User: A tryptophan of the target, adenylate kinase from the Terrabacteria group, rests against this minibinder's helix. How do replacements in the binder affect the interface?

Target: MQQNKMVVLITGASHTGKTLLAQKLLEKYKYSVLSIDLLKMGLIRSKNTDLTPKDDEELGFYLWKIVKEIVKTAVENKQNLIVEGCYIPFTWKQDFTEEYLKDILYQVWKNRKLL

Starting binder: NKNIIYPIINITILVPSDKKDKSGKPPELKEIPIKIIFTGEKGGDDEKLEVNIVVIEPEGLTDDQKQQIKTFVDDILSILKQIFQDRINAPDSN

Folding the sequences together gives this model.
């Protein structure tokens, strides 16, 4: 039975767990990875934009216009892809308190020693 | 008793919704949001940190897609448990 292809977008502000999580998922799944930071620096250094690394908000809009087309292409080509970075404009439009979430909501281990 | 620590990691799985009707247009994508939520007591309480993973399944996923997502979420949870266990075992004085 053949696995369905998926594109996985990983974003968030914290470096305490996000990068390591992404690395472990990459190692396990062996998907192609698009690093938004590499794309950003490539576009800036090749003069495809006048934005600088400090123009975070403007970079977010600029980069997403490119990344969304890359994602669509991966879907059309039936390719697995991980996209990782902080410039992905992602907003959940659904509340996560609905009852049908109970089948998928995973309980956390309770860590008595973390404090 | 618990404080909600807002998600620190957002993951979105994108799958095609179906074959498109029009030649030349990209397929519409179904989004499967995954939020990783940390909660715990603030202040000097000794309450434990909890990690919850919330998955919002849209309608129309196949059984194979549902299973793939469950396996993916199980892997996330396993990885997070290991990350936090490593933090507990690390020296305090850094």
């Amino acid at each position: 039975m053949q696995q369905n292809k998926m594109v996985v977008l990983i974003t968030g502000a914290s470096h305490t767990g996000k990068t390591l999580l992404a690395q472990k998922l990459l190692e396990k799944y062996k998907y192609s990875v698009l690093s938004i930071d590499l794309l950003k620096m490539g576009l800036i250094r090749s003069k495809n934009t006048d934005l600088t690394p400090k123009d975070d908000e403007e970079l977010g809009f600029y980069l997403w216009k490119i990344v969304k087309e890359i994602v669509k292409t991966a879907v059309e080509n039936k390719q697995n892809l991980i996209v990782e970075g902080c410039y992905i404009p992602f907003t959940w439009k659904q509340d996560f308190t609905e009852e049908y979430l109970k089948d998928i909501l995973y309980q956390v281990w309770k860590n008595r020693k973390l404090l | 008793n618990k404080n909600i620590i807002y998600p620190i990691i957002n993951i979105t799985i994108l799958v095609p919704s179906d074959k498109k009707d029009k030649s030349g247009k990209p397929p519409e994508l179904k989004e499967i949001p995954i939020k990783i939520i940390f909660t715990g007591e603030k202040g000097g309480d000794d309450e434990k940190l909890e990690v919850n993973i919330v998955v919002i399944e849209p309608e129309g996923l196949t059984d194979d897609q549902k299973q793939q997502i469950k396996t993916f979420v199980d892997d996330i949870l396993s990885i997070l448990k290991q990350i936090f266990q490593d933090r507990i075992n690390a020296p305090d004085s850094n």

Advisor: Every structure and outcome here is computed, not measured. Each mutant is compared with the incumbent, the best design so far.

User: Binder Glu50, in strand 3, forms a salt bridge with target Lys110, while helix residue Arg87 grazes target Thr16 and Gly17. Do E50T and R87L together leave predicted binding unchanged?

Advisor: No, it goes down, and the mutant cannot be placed reliably. Losing the salt bridge may matter, but neither replacement is isolated.

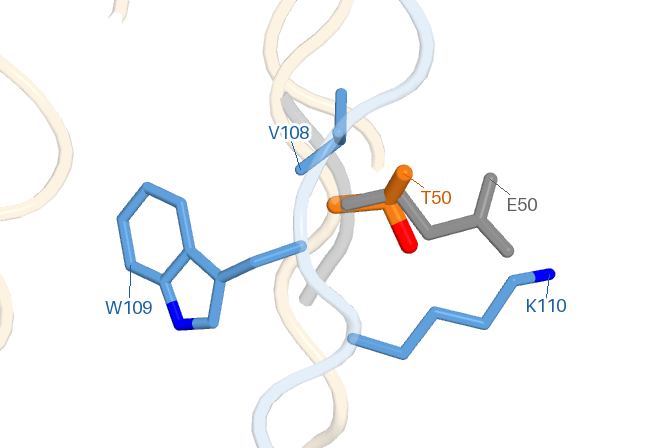
E50T near target Trp109 and Lys110, with the old side chain gray, the new one orange and target residues blue. Only one of the repeated predictions is pictured each time, with dashes for its possible hydrogen bonds; the discussion ignores those that don't recur across predictions.

User: Helix residue Gln68 hydrogen-bonds to target Asn4's backbone and touches Met6. Does Q68E with R87E improve or worsen binding?

Advisor: It is predicted to worsen it, leaving the pose uncertain. Glutamate lacks glutamine's hydrogen-bond donor, though the charge reversal at 87 could also be responsible.

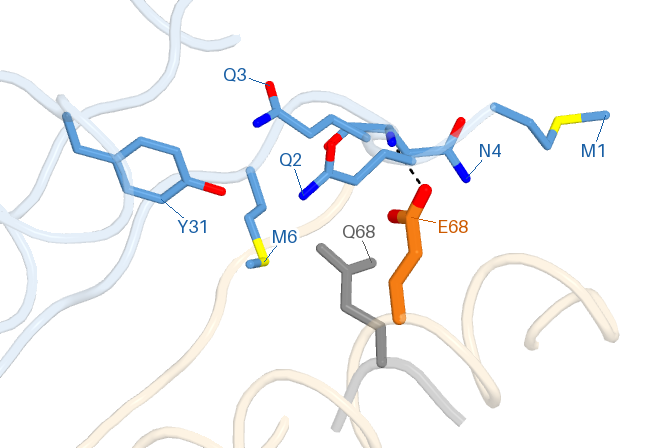
Q68E beside target Asn4 and Met6.

User: Ile13, in strand 1, rests on target Met6. How does I13H affect the bound state?

Advisor: The modelled complex is destabilised and has no dependable pose. A polar ring probably suits methionine less well than isoleucine does.

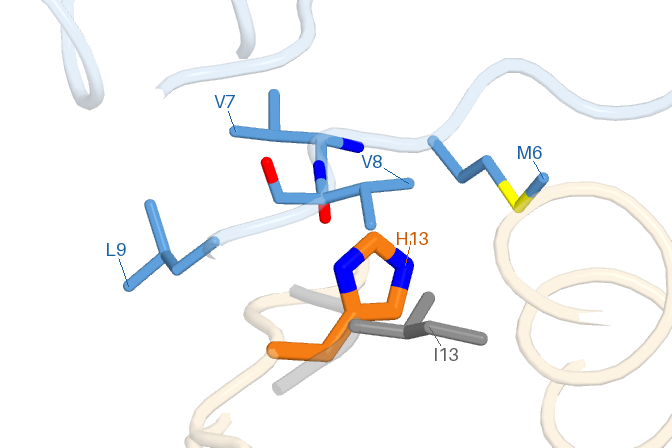
I13H alongside target Met6 through Leu9.

User: Helix residue Asp64 only brushes target Asn4. Is D64Y likely to reinforce the interaction?

Advisor: No, it is predicted to undermine it, with no clear pose. So faint an original contact does not explain this.

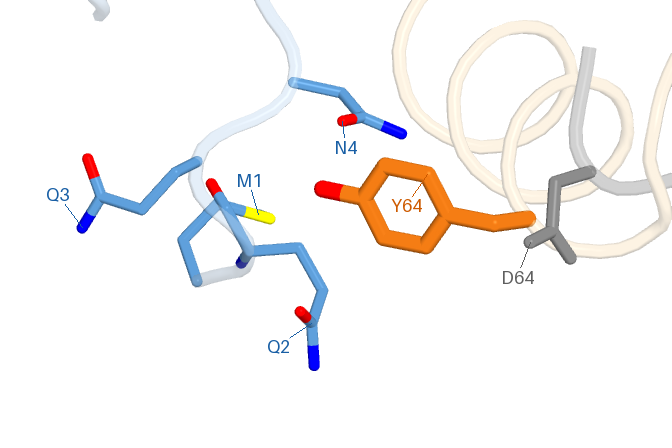
D64Y near target Met1 through Asn4.

User: Ile37, in strand 2, has no lasting target contact; helix residue Phe72 nestles among target Met6, Val8, Leu25 and Tyr29. Does the I37K, F72E mutant gain or lose affinity?

Advisor: It loses much predicted affinity, and its placement is unreliable. Burying a charge in that hydrophobic pocket is the likely cost, though I37K may contribute.

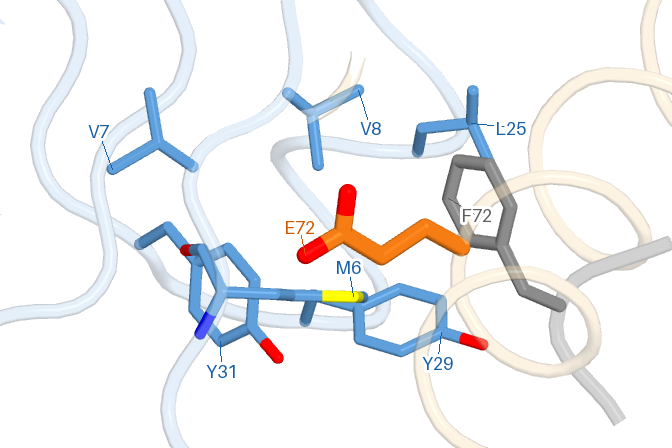
F72E among target Met6, Val8, Leu25 and Tyr29.

User: Does F72Y alone, in that same pocket, leave binding unchanged?

Advisor: No, predicted binding falls and the pose is doubtful. The pocket seems to resist even an added hydroxyl.

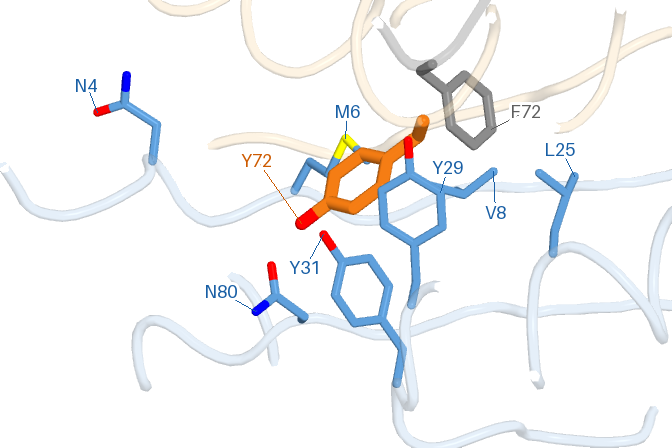
F72Y among target Met6, Val8, Leu25 and Tyr29.

User: Helix residue Gln65 skims target Asn4. Does Q65V improve or worsen binding?

Advisor: It improves predicted binding, and this mutant becomes the incumbent. Val65 sits against Asn4, and binder Gln68 gains another hydrogen bond to that residue. Compact valine may help the target's N-terminal segment settle against the helix.

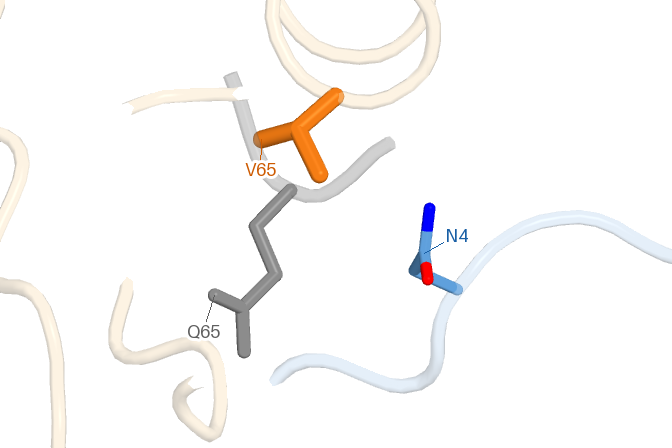
Q65V beside target Asn4.

User: Ile11, in strand 1, leans on target Ile10. What does I11E do to the bound state?

Advisor: It is strongly destabilised in the prediction, with no trustworthy pose. A carboxylate against a hydrophobic side chain probably disrupts the pairing of binder and target strands.

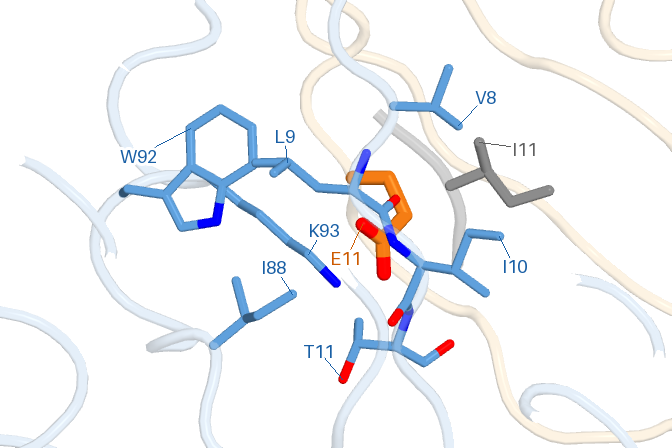
I11E near target Val8, Leu9 and Ile10.

User: Val55, in strand 3, lightly touches target Ile104 and Leu105. Is V55A, combined with F72Y in the pocket, likely to reinforce the interaction?

Advisor: No, it is predicted to undermine it severely, and the pose is unresolved. F72Y alone cost less, so alanine may weaken the strand's packing, although the incumbent has changed since then.

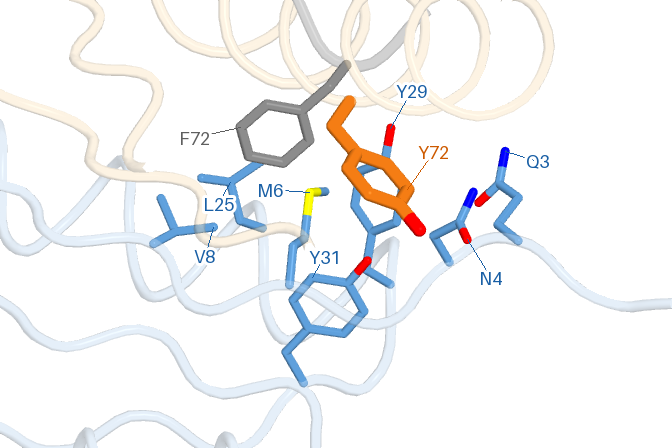
F72Y near target Met6, Leu25 and Tyr29.

User: Helix residue Ile83 lies against target Leu20. Does I83Y gain or lose affinity?

Advisor: It loses predicted affinity. Tyr83 keeps Leu20 and reaches target Gly17, but the binder shifts, adding a contact with target Leu25 and losing others with Trp109 and Lys110. The ring may be too bulky here.

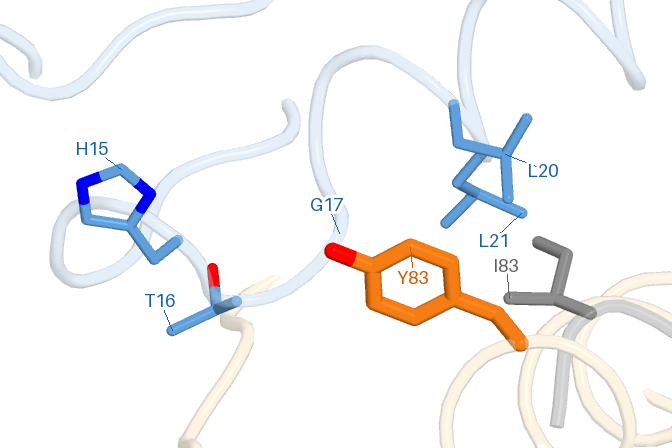
I83Y beside target Gly17 and Leu20.

User: Neither Asp46 in strand 3 nor Gln85 in the helix consistently touches the target. Do D46A and Q85L leave binding unchanged?

Advisor: Yes, predicted binding is about the same, so the incumbent stays. Neither new residue engages the target. The pose shifts, trading contacts with target Trp109 and Lys110 for Leu21, Leu25 and Val75, so those losses alone need not be harmful.

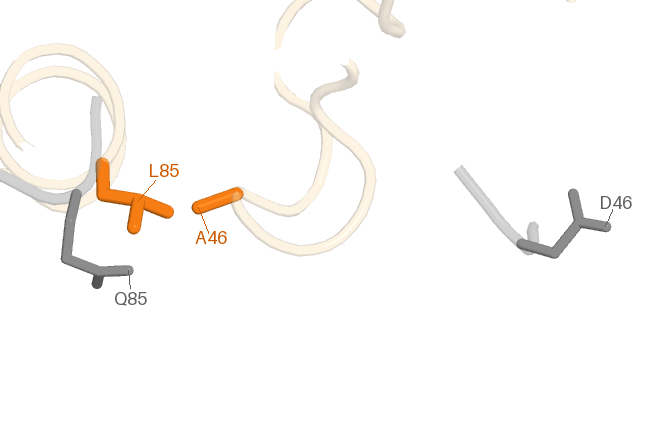
D46A and Q85L, with no target residue close enough to draw.

User: Leu49, in strand 3, grazes target Asn111, and helix residue Lys81 rests on target Trp109. Does L49F with K81H improve or worsen binding?

Advisor: It worsens predicted binding. Phe49 merely brushes target Lys113, and His81 Asn111. Lysine's long chain may cover the tryptophan better, but the two effects cannot be separated.

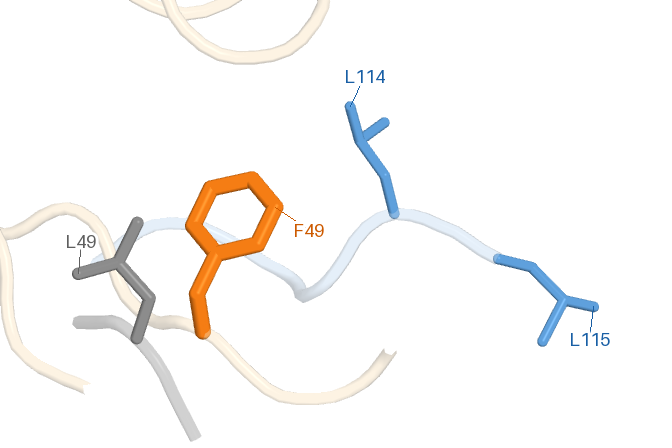
L49F near target Leu114 and Leu115.

User: In the incumbent, Ile9 of strand 1 contacts target Thr16 and Leu21. How does I9Y affect the bound state?

Advisor: The modelled complex is destabilised. Tyr9 hydrogen-bonds to Thr16's backbone and adds target Gly17 and Lys18, yet binder Ile76 loses Leu21 and binder Glu50 loses Lys110. The larger ring may displace useful packing.

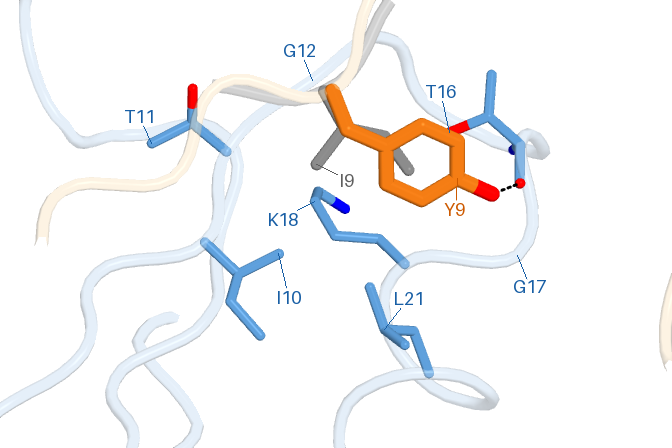
I9Y among target Thr16, Gly17, Lys18 and Leu21.

User: Ile13 now touches target Met6 and Val8, and helix residue Leu77 meets target Trp109. Are I13T and L77S likely to reinforce the interaction?

Advisor: No, they are predicted to weaken it greatly, leaving no reliable pose. Both remove hydrophobic surface. This fits the I13H result, though either replacement could dominate.

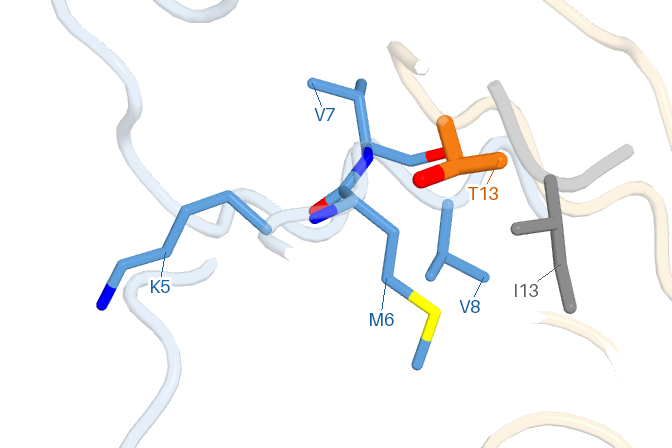
I13T beside target Met6 and Val8.

User: Glu47, in strand 3, makes no steady contact, while Gln68 hydrogen-bonds to target Asn4, backbone included. Does the E47V, Q68E mutant gain or lose affinity?

Advisor: It loses predicted affinity. Val47 stays clear of the target, and Glu68 keeps a bond to Asn4 but not to its backbone. The binder shifts, losing contacts with target Ile10, Thr16 and Lys110. The missing amide donor is again a suspect, though Q68E is never seen alone.

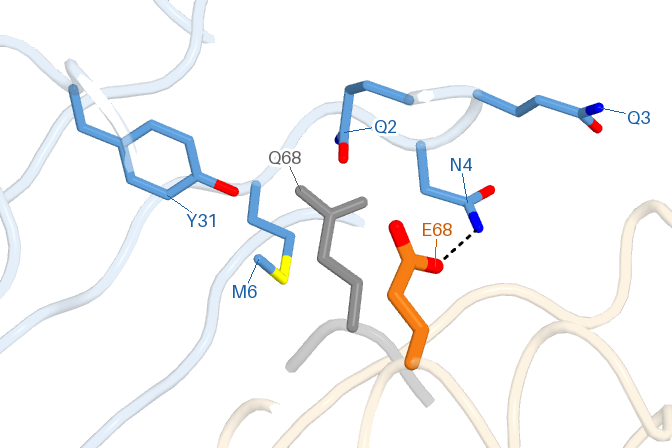
Q68E near target Gln3, Asn4 and Met6.

User: Ile36, in strand 2, just reaches target Leu21. Does I36V, with F72E in the pocket, leave binding unchanged?

Advisor: No, predicted binding drops sharply and the pose is uncertain. Two large losses now share F72E, pointing to the buried charge without isolating it.

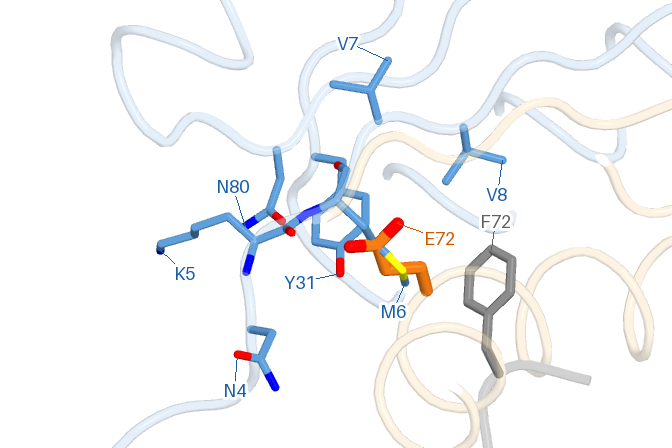
F72E near target Met6, Val8 and Tyr31.

User: Thr12, in strand 1, touches target Leu9 and pairs with its backbone; Val54, in strand 3, rests on target Leu105. Does T12I with V54E improve or worsen binding?

Advisor: It greatly improves predicted binding, making this the incumbent. Ile12 keeps Leu9 and adds target Trp92, while Glu54 forms a salt bridge with target Lys93. The pose shifts: binder Glu28 pairs with target Lys102 but nears the like-charged Glu98, and binder Leu14 and Leu29 lose some packing. Hydrophobic cover and charge pairing plausibly both help, but their shares are unknown.

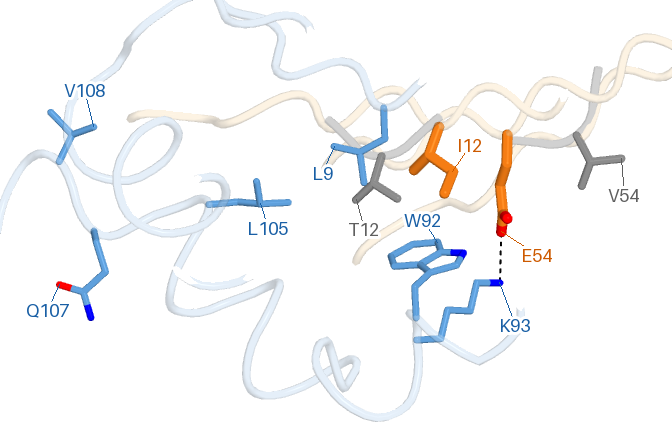
T12I and V54E near target Leu9, Trp92, Lys93 and Leu105.

User: Leu14, in strand 1, now has just a backbone hydrogen bond with target Val7. What does L14F do to the bound state?

Advisor: Its predicted stability is essentially unaltered, so the incumbent stays. Phe14 keeps that bond and reaches target Leu9, Val71, Val75, Trp92, Phe96 and Leu101. The contacts do not explain why so much added packing brings no gain.

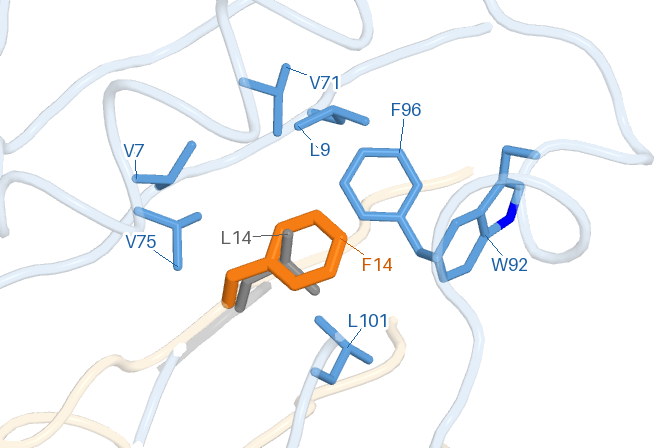
L14F among target Leu9, Val71, Val75, Trp92, Phe96 and Leu101.

User: Which design is best overall, and what does this target want?

Advisor: The best carries T12I, V54E and Q65V. It is predicted to bind far better than the start, with a confidently modelled interface.

Final binder: NKNIIYPIINIIILVPSDKKDKSGKPPELKEIPIKIIFTGEKGGDDEKLEVNIEVIEPEGLTDDVKQQIKTFVDDILSILKQIFQDRINAPDSN

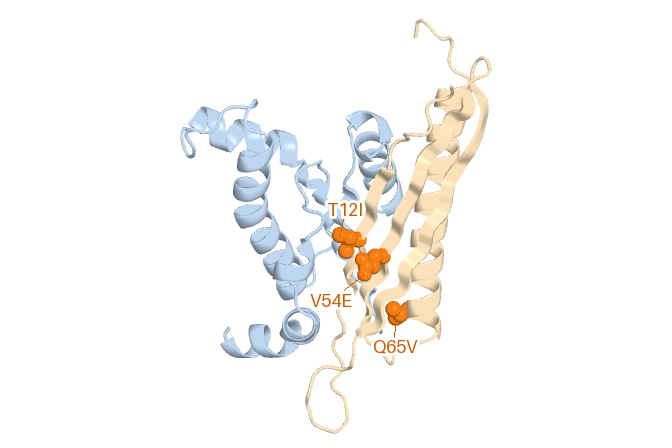
The final complex, with the target pale blue, the binder pale orange and changed side chains as orange spheres.

The predictions favor a binder strand whose positions 10, 12 and 14 pair with the backbone of target Thr11, Leu9 and Val7. Isoleucine suits binder positions 9, 11 and 13, while 14 accepts leucine or phenylalanine. Binder Ile12 against target Trp92 and binder Glu54 opposite target Lys93 are favored as a pair.

On the binder's helix, they favor Phe72 in the hydrophobic pocket, aliphatic residues at 76, 79 and 83 along target Leu20, Leu21 and Leu25, and Asp75 paired with target Lys28. Valine at 65, and probably glutamine at 68, suit target Asn4. They disfavor polar or charged side chains at 11, 13 and 72, and tyrosine at 9 or 83, even where it adds contacts.